The starting design is a 65-residue minibinder that lays two helices, and the loop between them, against a DUF3168 domain-containing protein from Weeksellaceae.

The target sequence: MRNSVIEAKQWIYNELKNGGVGSIITGDLYKDFRPAGSTKEDVVVNAITINSTFFQTGAFNVNCYVPYLKVKINAIDQNVPNEIRLKAVSDKVKPILERKFTDKYNVDIEFEQTIMDGNDCYINFRLKLNAFNNN

The starting binder: SEKEKKTKRIIRRYQELLKEAQQIKEESLSEKERKELRTMIRLLKKWINLAKEQLSDLERKRKNQ

Modelled complex:
């Protein structure tokens, strides 16, 4: 039986939950979206693709949101990345996802990047997932 | 340890999948299917090696206590 993209997203969510991500962030772990207007450190899992031939491969995002620091430059508030918290959240998340394997699937990080998107600052982990069915 | 036992089971599972994949006759497959099968085999070999490295590290840490 082939696994759905919903099931694979849940596997990644569970790895993060069981790995204790919630214990070090101010917000929560979510699938797909975080609360609108959140000012907390949230971690969000979303799916990009899953295909199915002899085995399933998929691409997923784990986005680790960390609020900007407000810094005054020439008496004007500016948003700058909070590198201390970004590093702290990344150091918790990366070992959970890096070269992760079970008897049903494996996951690795293809790349990592910091994204500044308007009022949002987050680390994006792009994941490659492989799943091997026994049906 | 429990981690060691689990890792050994995963290695055996991946080795079984590799054996099954290697038994598939490529002449019965399309060109696209052949490429996908070869990719699956390459990935299974990669992950078996990674799992064996993790097992070796776990065994070394246990013996060094």
């Amino acid at each position: 039986m082939r696994n759905s993209v919903i099931e694979a997203k849940q596997w990644i969510y569970n790895e993060l939950k069981n790995g204790g991500v919630g214990s070090i962030i101010t917000g929560d772990l979510y699938k797909d979206f975080r609360p609108a207007g959140s000012t907390k450190e949230d971690v969000v899992v979303n799916a990009i693709t899953i295909n199915s031939t002899f085995f399933q491969t998929g691409a997923f995002n784990v986005n680790c949101y960390v609020p900007y620091l407000k810094v005054k430059i020439n008496a004007i508030d500016q948003n700058v990345p909070n590198e201390i918290r970004l590093k702290a959240v990344s150091d918790k998340v990366k070992p959970i996802l890096e070269r992760k394997f079970t008897d049903k699937y494996n996951v690795d990080i293809e790349f990592e990047q910091t994204i500044m998107d308007g009022n949002d600052c987050y680390i994006n982990f792009r994941l490659k997932l492989n799943a091997f069915n026994n049906n | 340890s429990e981690k060691e036992k689990k890792t050994k089971r995963i290695i055996r599972r991946y080795q079984e999948l590799l054996k099954e994949a290697q038994q598939i006759k490529e002449e019965s497959l399309s060109e696209k299917e052949r490429k996908e099968l070869r990719t699956m085999i390459r990935l299974l070999k990669k992950w078996i090696n990674l799992a064996k490295e993790q097992l070796s590290d776990l065994e070394r840490k246990r013996k060094n206590q």

Nothing here rests on measurement; every structure and every effect on binding is a computed prediction.

The binder's first helix sets I10, R13, Y14 and L17 against a target surface that includes F101, T102, D103 and F132. Its loop residues I24 and L29 meet target F54. The second helix runs from target T53, F54 and F55 at one end to target R99 and F101 at the other. Each trial mutates the best design so far, the incumbent.

## Trial 1: Positions 13 and 33

Is the variant with R13->W and E33->W predicted to bind more tightly than the starting design? No, far less tightly. Binder R13 lies against target D103, and E33 against target F54. With two bulky tryptophans in their place, the binder has no reliable placement, and we cannot tell which mutation is responsible.

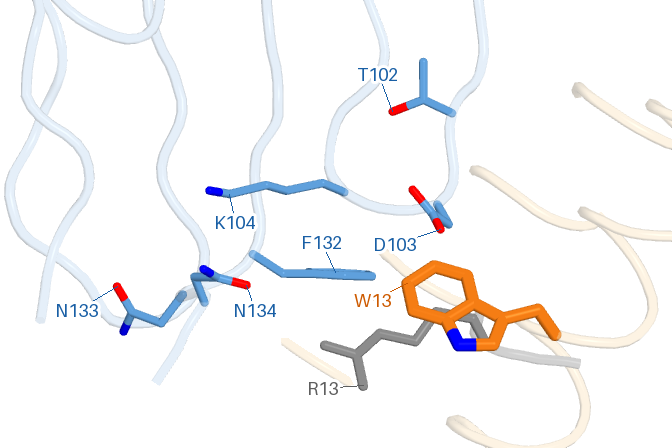
R13->W near target D103, F132 and N133, with the old side chain in gray, the new one in orange and target residues in blue. These views use one predicted model apiece and draw its polar contacts as dashes; the description keeps to bonds found in a majority of the models.

## Trial 2: Positions 14 and 51

True or false: Y14->I with A51->F strengthens predicted binding? False; it gets much weaker. Binder Y14 hydrogen-bonds to target N106 and the backbone of T102 and Y105, while A51 touches target F101. Isoleucine's side chain cannot make those bonds, and phenylalanine needs much more room than alanine. Either could matter, but the modelled complex is too uncertain to say.

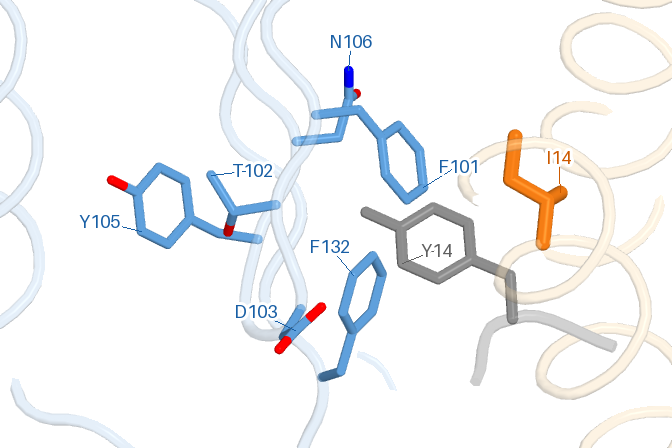
Y14->I among target T102, Y105, N106 and F132.

## Trial 3: Position 13

Good or bad for predicted binding: R13->T? Very bad. Arginine's long, positive side chain reaches the acidic target D103, and with threonine the binder finds no convincing pose. Both replacements tried here remove the charge, suggesting that attraction to the aspartate matters.

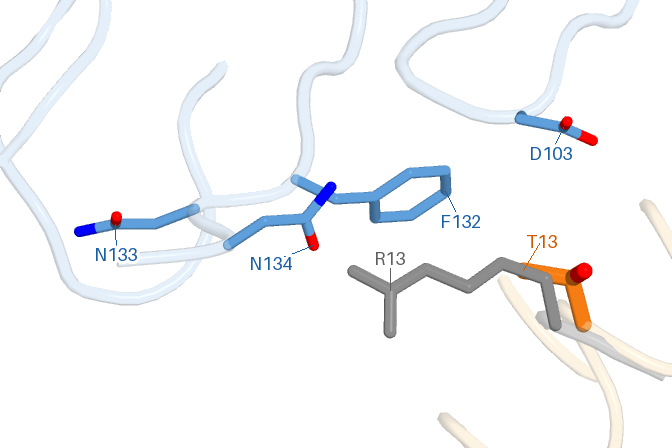
R13->T beside target D103, F132 and N133.

## Trial 4: Position 29

How would you describe the expected impact of L29->D on binding? Negative, most likely. The binder's loop leucine rests on target F54, whereas aspartate makes no lasting contact. A short, charged group is probably a poor cover for that nonpolar ring.

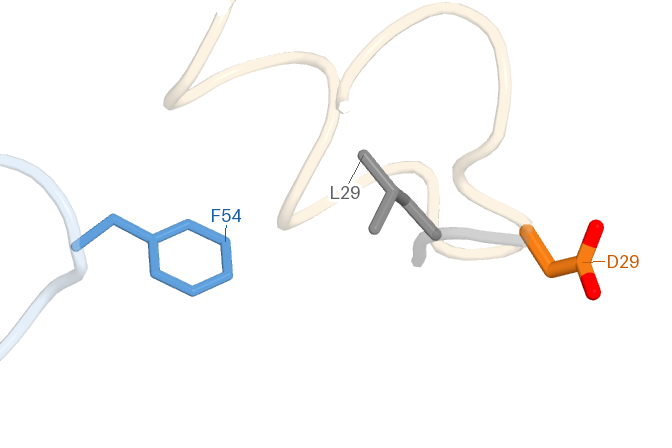
L29->D with target F54.

## Trial 5: Position 40

Is the M40->F variant predicted to bind more tightly than the incumbent? Yes, far more tightly. Methionine touches target F54 and F55; phenylalanine keeps both and also reaches target F132. A broad, rigid ring plausibly fits this aromatic cluster better than a flexible chain does. The variant becomes the incumbent.

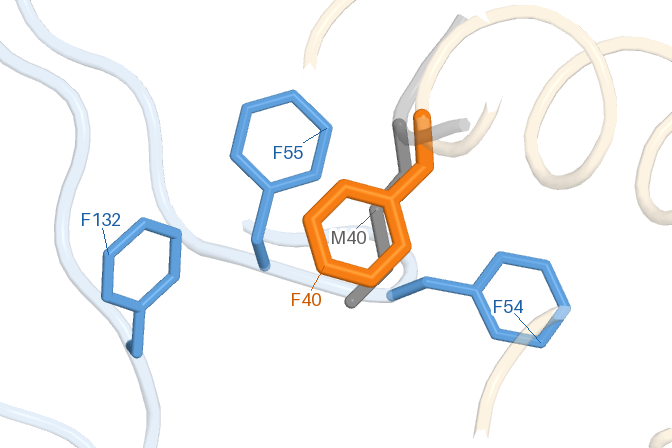
M40->F among target F54, F55 and F132.

## Trial 6: Position 40

True or false: F40->L strengthens modelled binding? False; it gets much weaker. Leucine keeps target F55 but loses F54 and F132, and binder W47 also lets go of target F55. A hydrogen bond gained between binder E36 and target T53 does not compensate. Being nonpolar seems insufficient here without the ring's reach, and F40 stays.

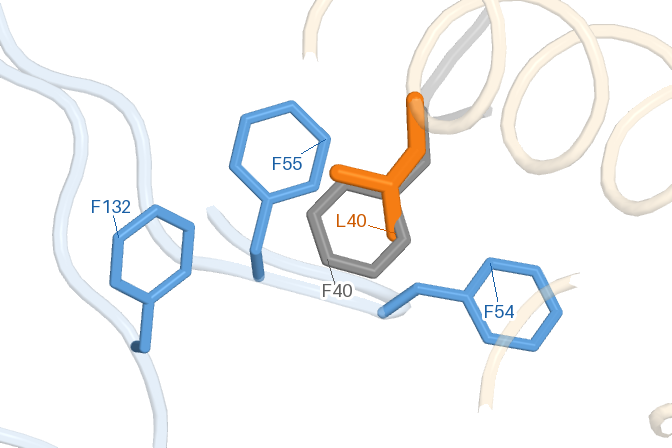
F40->L among target F54, F55 and F132.

## Trial 7: Position 36

Is E36->H good or bad for predicted binding? Bad, by a wide margin. Glutamate lies along target T53 and F54, but the histidine variant cannot be placed with confidence. Losing the negative charge or adding a rigid ring may be the cause.

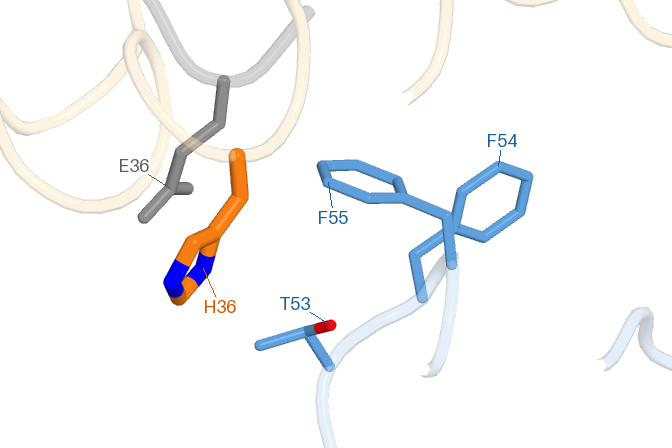
E36->H near target T53, F54 and F55.

## Trial 8: Positions 9 and 37

What impact would you expect R9->K with L37->P to have on binding? Negative, most likely. Binder R9 only grazes target D103, and lysine holds no stable contact. Proline touches target F54 as leucine did, but binder L29 and E33 lose that ring, and W47 loses target F55. Proline may distort the second helix, though its effect is not isolated.

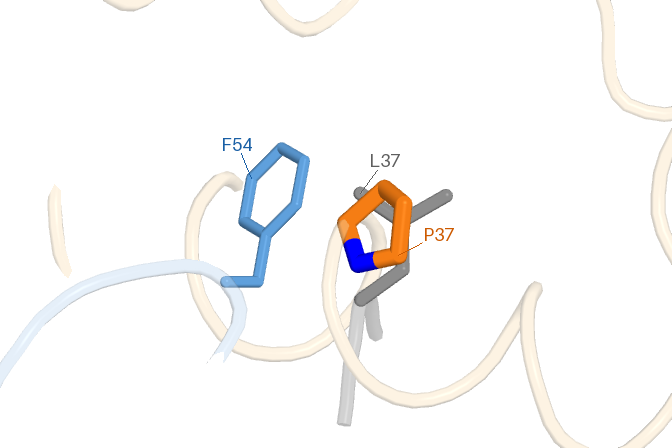
L37->P beside target F54.

## Trial 9: Positions 47 and 50

Do W47->Y and L50->E give tighter predicted binding than the incumbent's? No, much weaker. Binder W47 spans target F55, F101, N106, N130 and F132, and L50 adds cover for target F101. The variant has no dependable pose. A smaller ring and a new charge could each undermine this largely nonpolar contact.

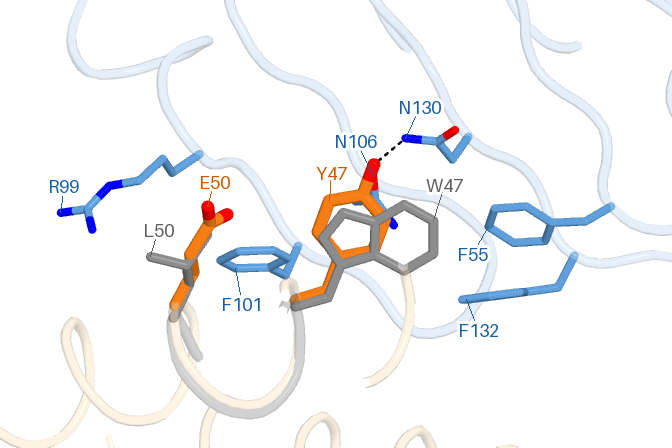
W47->Y and L50->E with target F55, F101, N106 and F132.

## Trial 10: Positions 8 and 51

True or false: K8->E with A51->V strengthens computed binding? True, it improves. Binder position 8 has no persistent target contact before or after, while position 51 stays against target F101. Valine's extra methyl groups may fit that ring more snugly, but the charge reversal could contribute too. Both mutations join F40 in the incumbent.

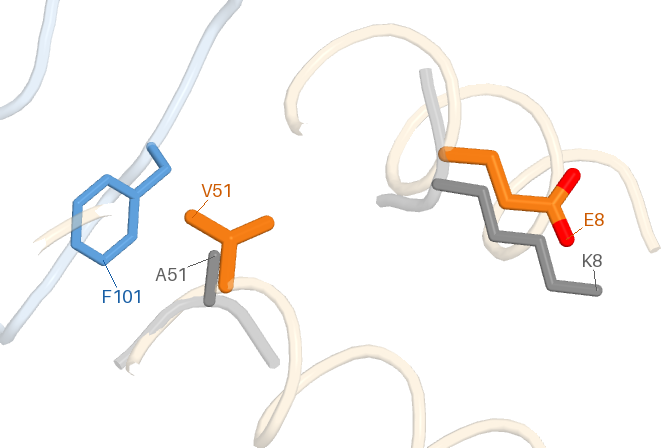
A51->V and K8->E, with target F101.

## Trial 11: Positions 34 and 46

Good or bad for predicted binding: R34->K with K46->I? Neither good nor bad. These binder positions make no regular contact with the target in either version, which probably explains the indifference. Neither mutation is kept.

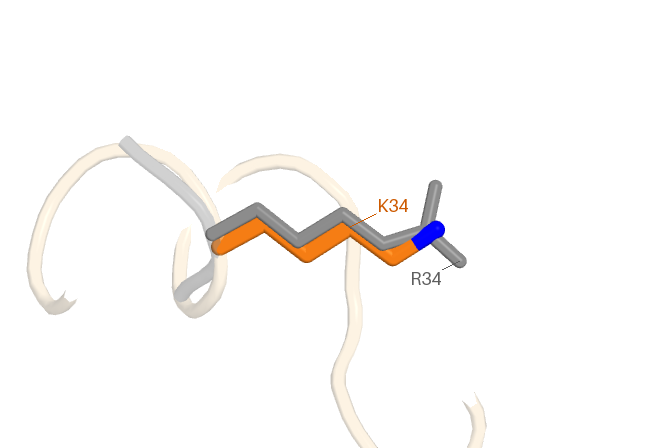
R34->K, with no target residue close enough to draw.

## Trial 12: Position 36

How would you describe the modelled impact of E36->K on binding? Strongly negative, most likely. Lysine touches target T53 and F54 just as glutamate does, although binder W47 loses target F55. The local contacts do not explain so large a drop. Taken with the histidine result, it hints that glutamate's charge or shape helps position the helix.

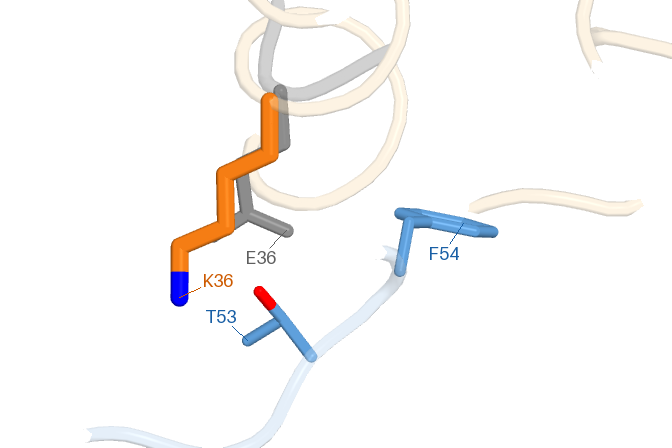
E36->K beside target T53 and F54.

## Trial 13: Positions 37 and 51

Is the variant with L37->R and V51->F expected to bind more tightly than the incumbent? No, far less tightly. The two positions still meet target F54 and F101, respectively, but binder E33, W47 and L50 lose target F54, F55 and F101 in turn. Either larger side chain might be wedging the helix away, and arginine also brings charge into a nonpolar patch.

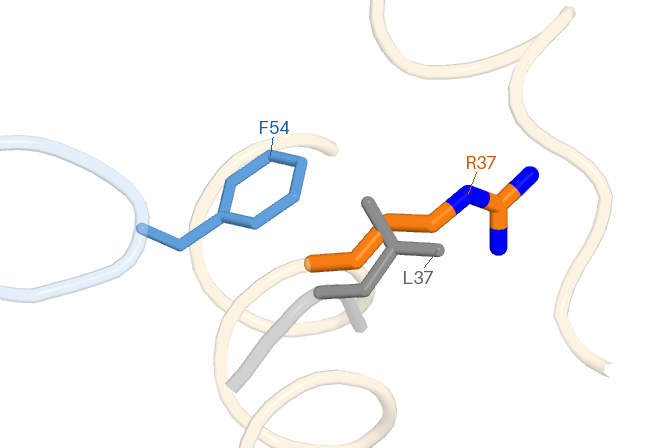
L37->R beside target F54.

## Trial 14: Positions 33 and 36

True or false: E33->P with E36->A strengthens predicted binding? False; it gets far weaker. Binder position 33 leaves target F54, as does F40. Position 36 trades target T53 and F54 for T102, suggesting that the whole binder has shifted. Proline's strain on the helix and the loss of the glutamates are both possible causes.

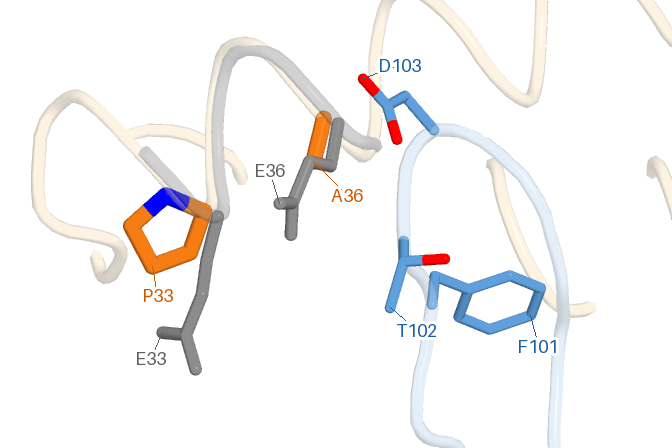
E36->A and E33->P near target F101, T102 and D103, with the old binder laid onto the new pose.

## Trial 15: Positions 32 and 50

Are K32->E and L50->M together good or bad for computed binding? Neither; it stays about the same. Binder position 32 has no settled target partner either way. Methionine preserves leucine's contact with target F101 and adds target R99, so an extra contact need not bring a gain. The incumbent stands.

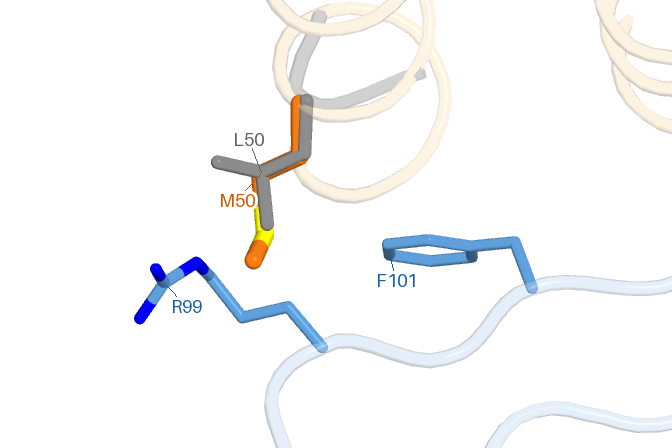
L50->M beside target R99 and F101.

## Trial 16: Position 29

What impact on binding would you predict for L29->K? Negative, most likely. Lysine gives up leucine's contact with target F54; binder E33 and E36 lose that ring too, and W47 loses target F55. Both charges have now fared worse here, which points to a need for a nonpolar side chain.

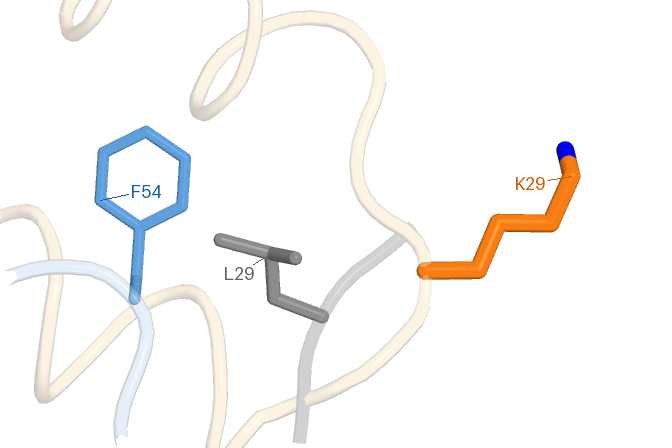
L29->K with target F54.

## Trial 17: Positions 17 and 37

Does the variant with L17->E and L37->M bind more tightly than the incumbent in the prediction? No, less tightly. The positions keep their respective partners, target F132 and F54. Binder R13 even gains a hydrogen bond to the backbone of target D103, and L44 gains target F132. These contacts do not explain the decline, though shielding glutamate from water against an aromatic ring could be costly.

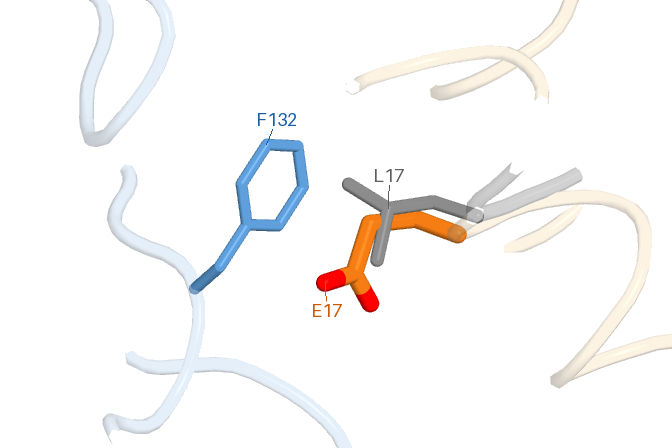
L17->E beside target F132.

## Trial 18: Positions 33 and 36

True or false: E33->D with E36->M strengthens modelled binding? False; it gets weaker. Aspartate still touches target F54, and methionine keeps target T53 and F54, but binder F40 loses target F54. That loosening of the aromatic cluster may account for the result, though we cannot assign it to either mutation.

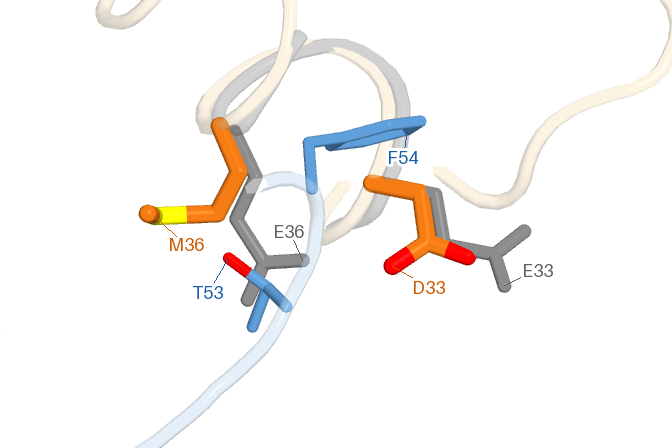
E36->M and E33->D beside target T53 and F54.

## What the target wants

The best design overall comes from trial 10 and carries K8->E, M40->F and A51->V. It is predicted to bind far better than the starting design, with a confidently modelled interface.

Its sequence: SEKEKKTERIIRRYQELLKEAQQIKEESLSEKERKELRTFIRLLKKWINLVKEQLSDLERKRKNQ

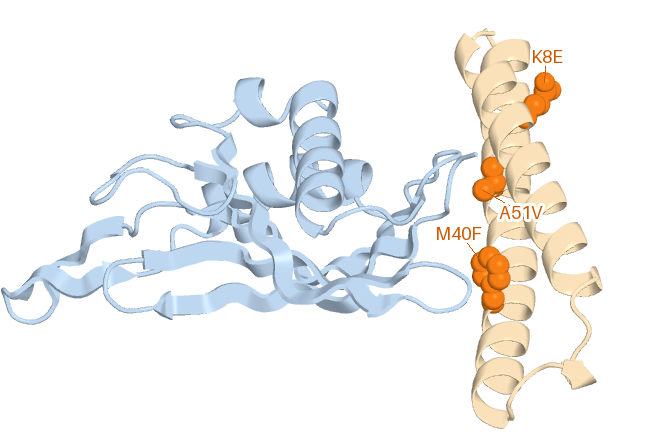
The final complex, with the target in pale blue, the binder in pale orange and side chains that differ from the start as orange spheres.

The predictions favor a binder that covers the target's phenylalanines with well-fitted nonpolar side chains. The clearest case is binder position 40, where phenylalanine bridges target F54, F55 and F132 and outdoes methionine and leucine. Target F54 also appears to want leucine at binder position 29 rather than either charge.

Evidence from paired mutations is less direct, but it favors keeping binder L17 on target F132, L37 on target F54, the broad ring of W47 and the hydrogen-bonding Y14. Beside target F101, leucine or methionine seems acceptable at binder position 50. At position 51, valine appears in an improved pair, and phenylalanine only in much poorer ones.

The predictions also favor two charged binder residues, R13 beside target D103 and E36 beside target T53 and F54. They argue against prolines early in the second helix and against exchanging the interface leucines for charged residues. Many poorer variants keep a contact at the mutated position while losing others, so judge each side chain also by whether binder F40 and W47 stay seated.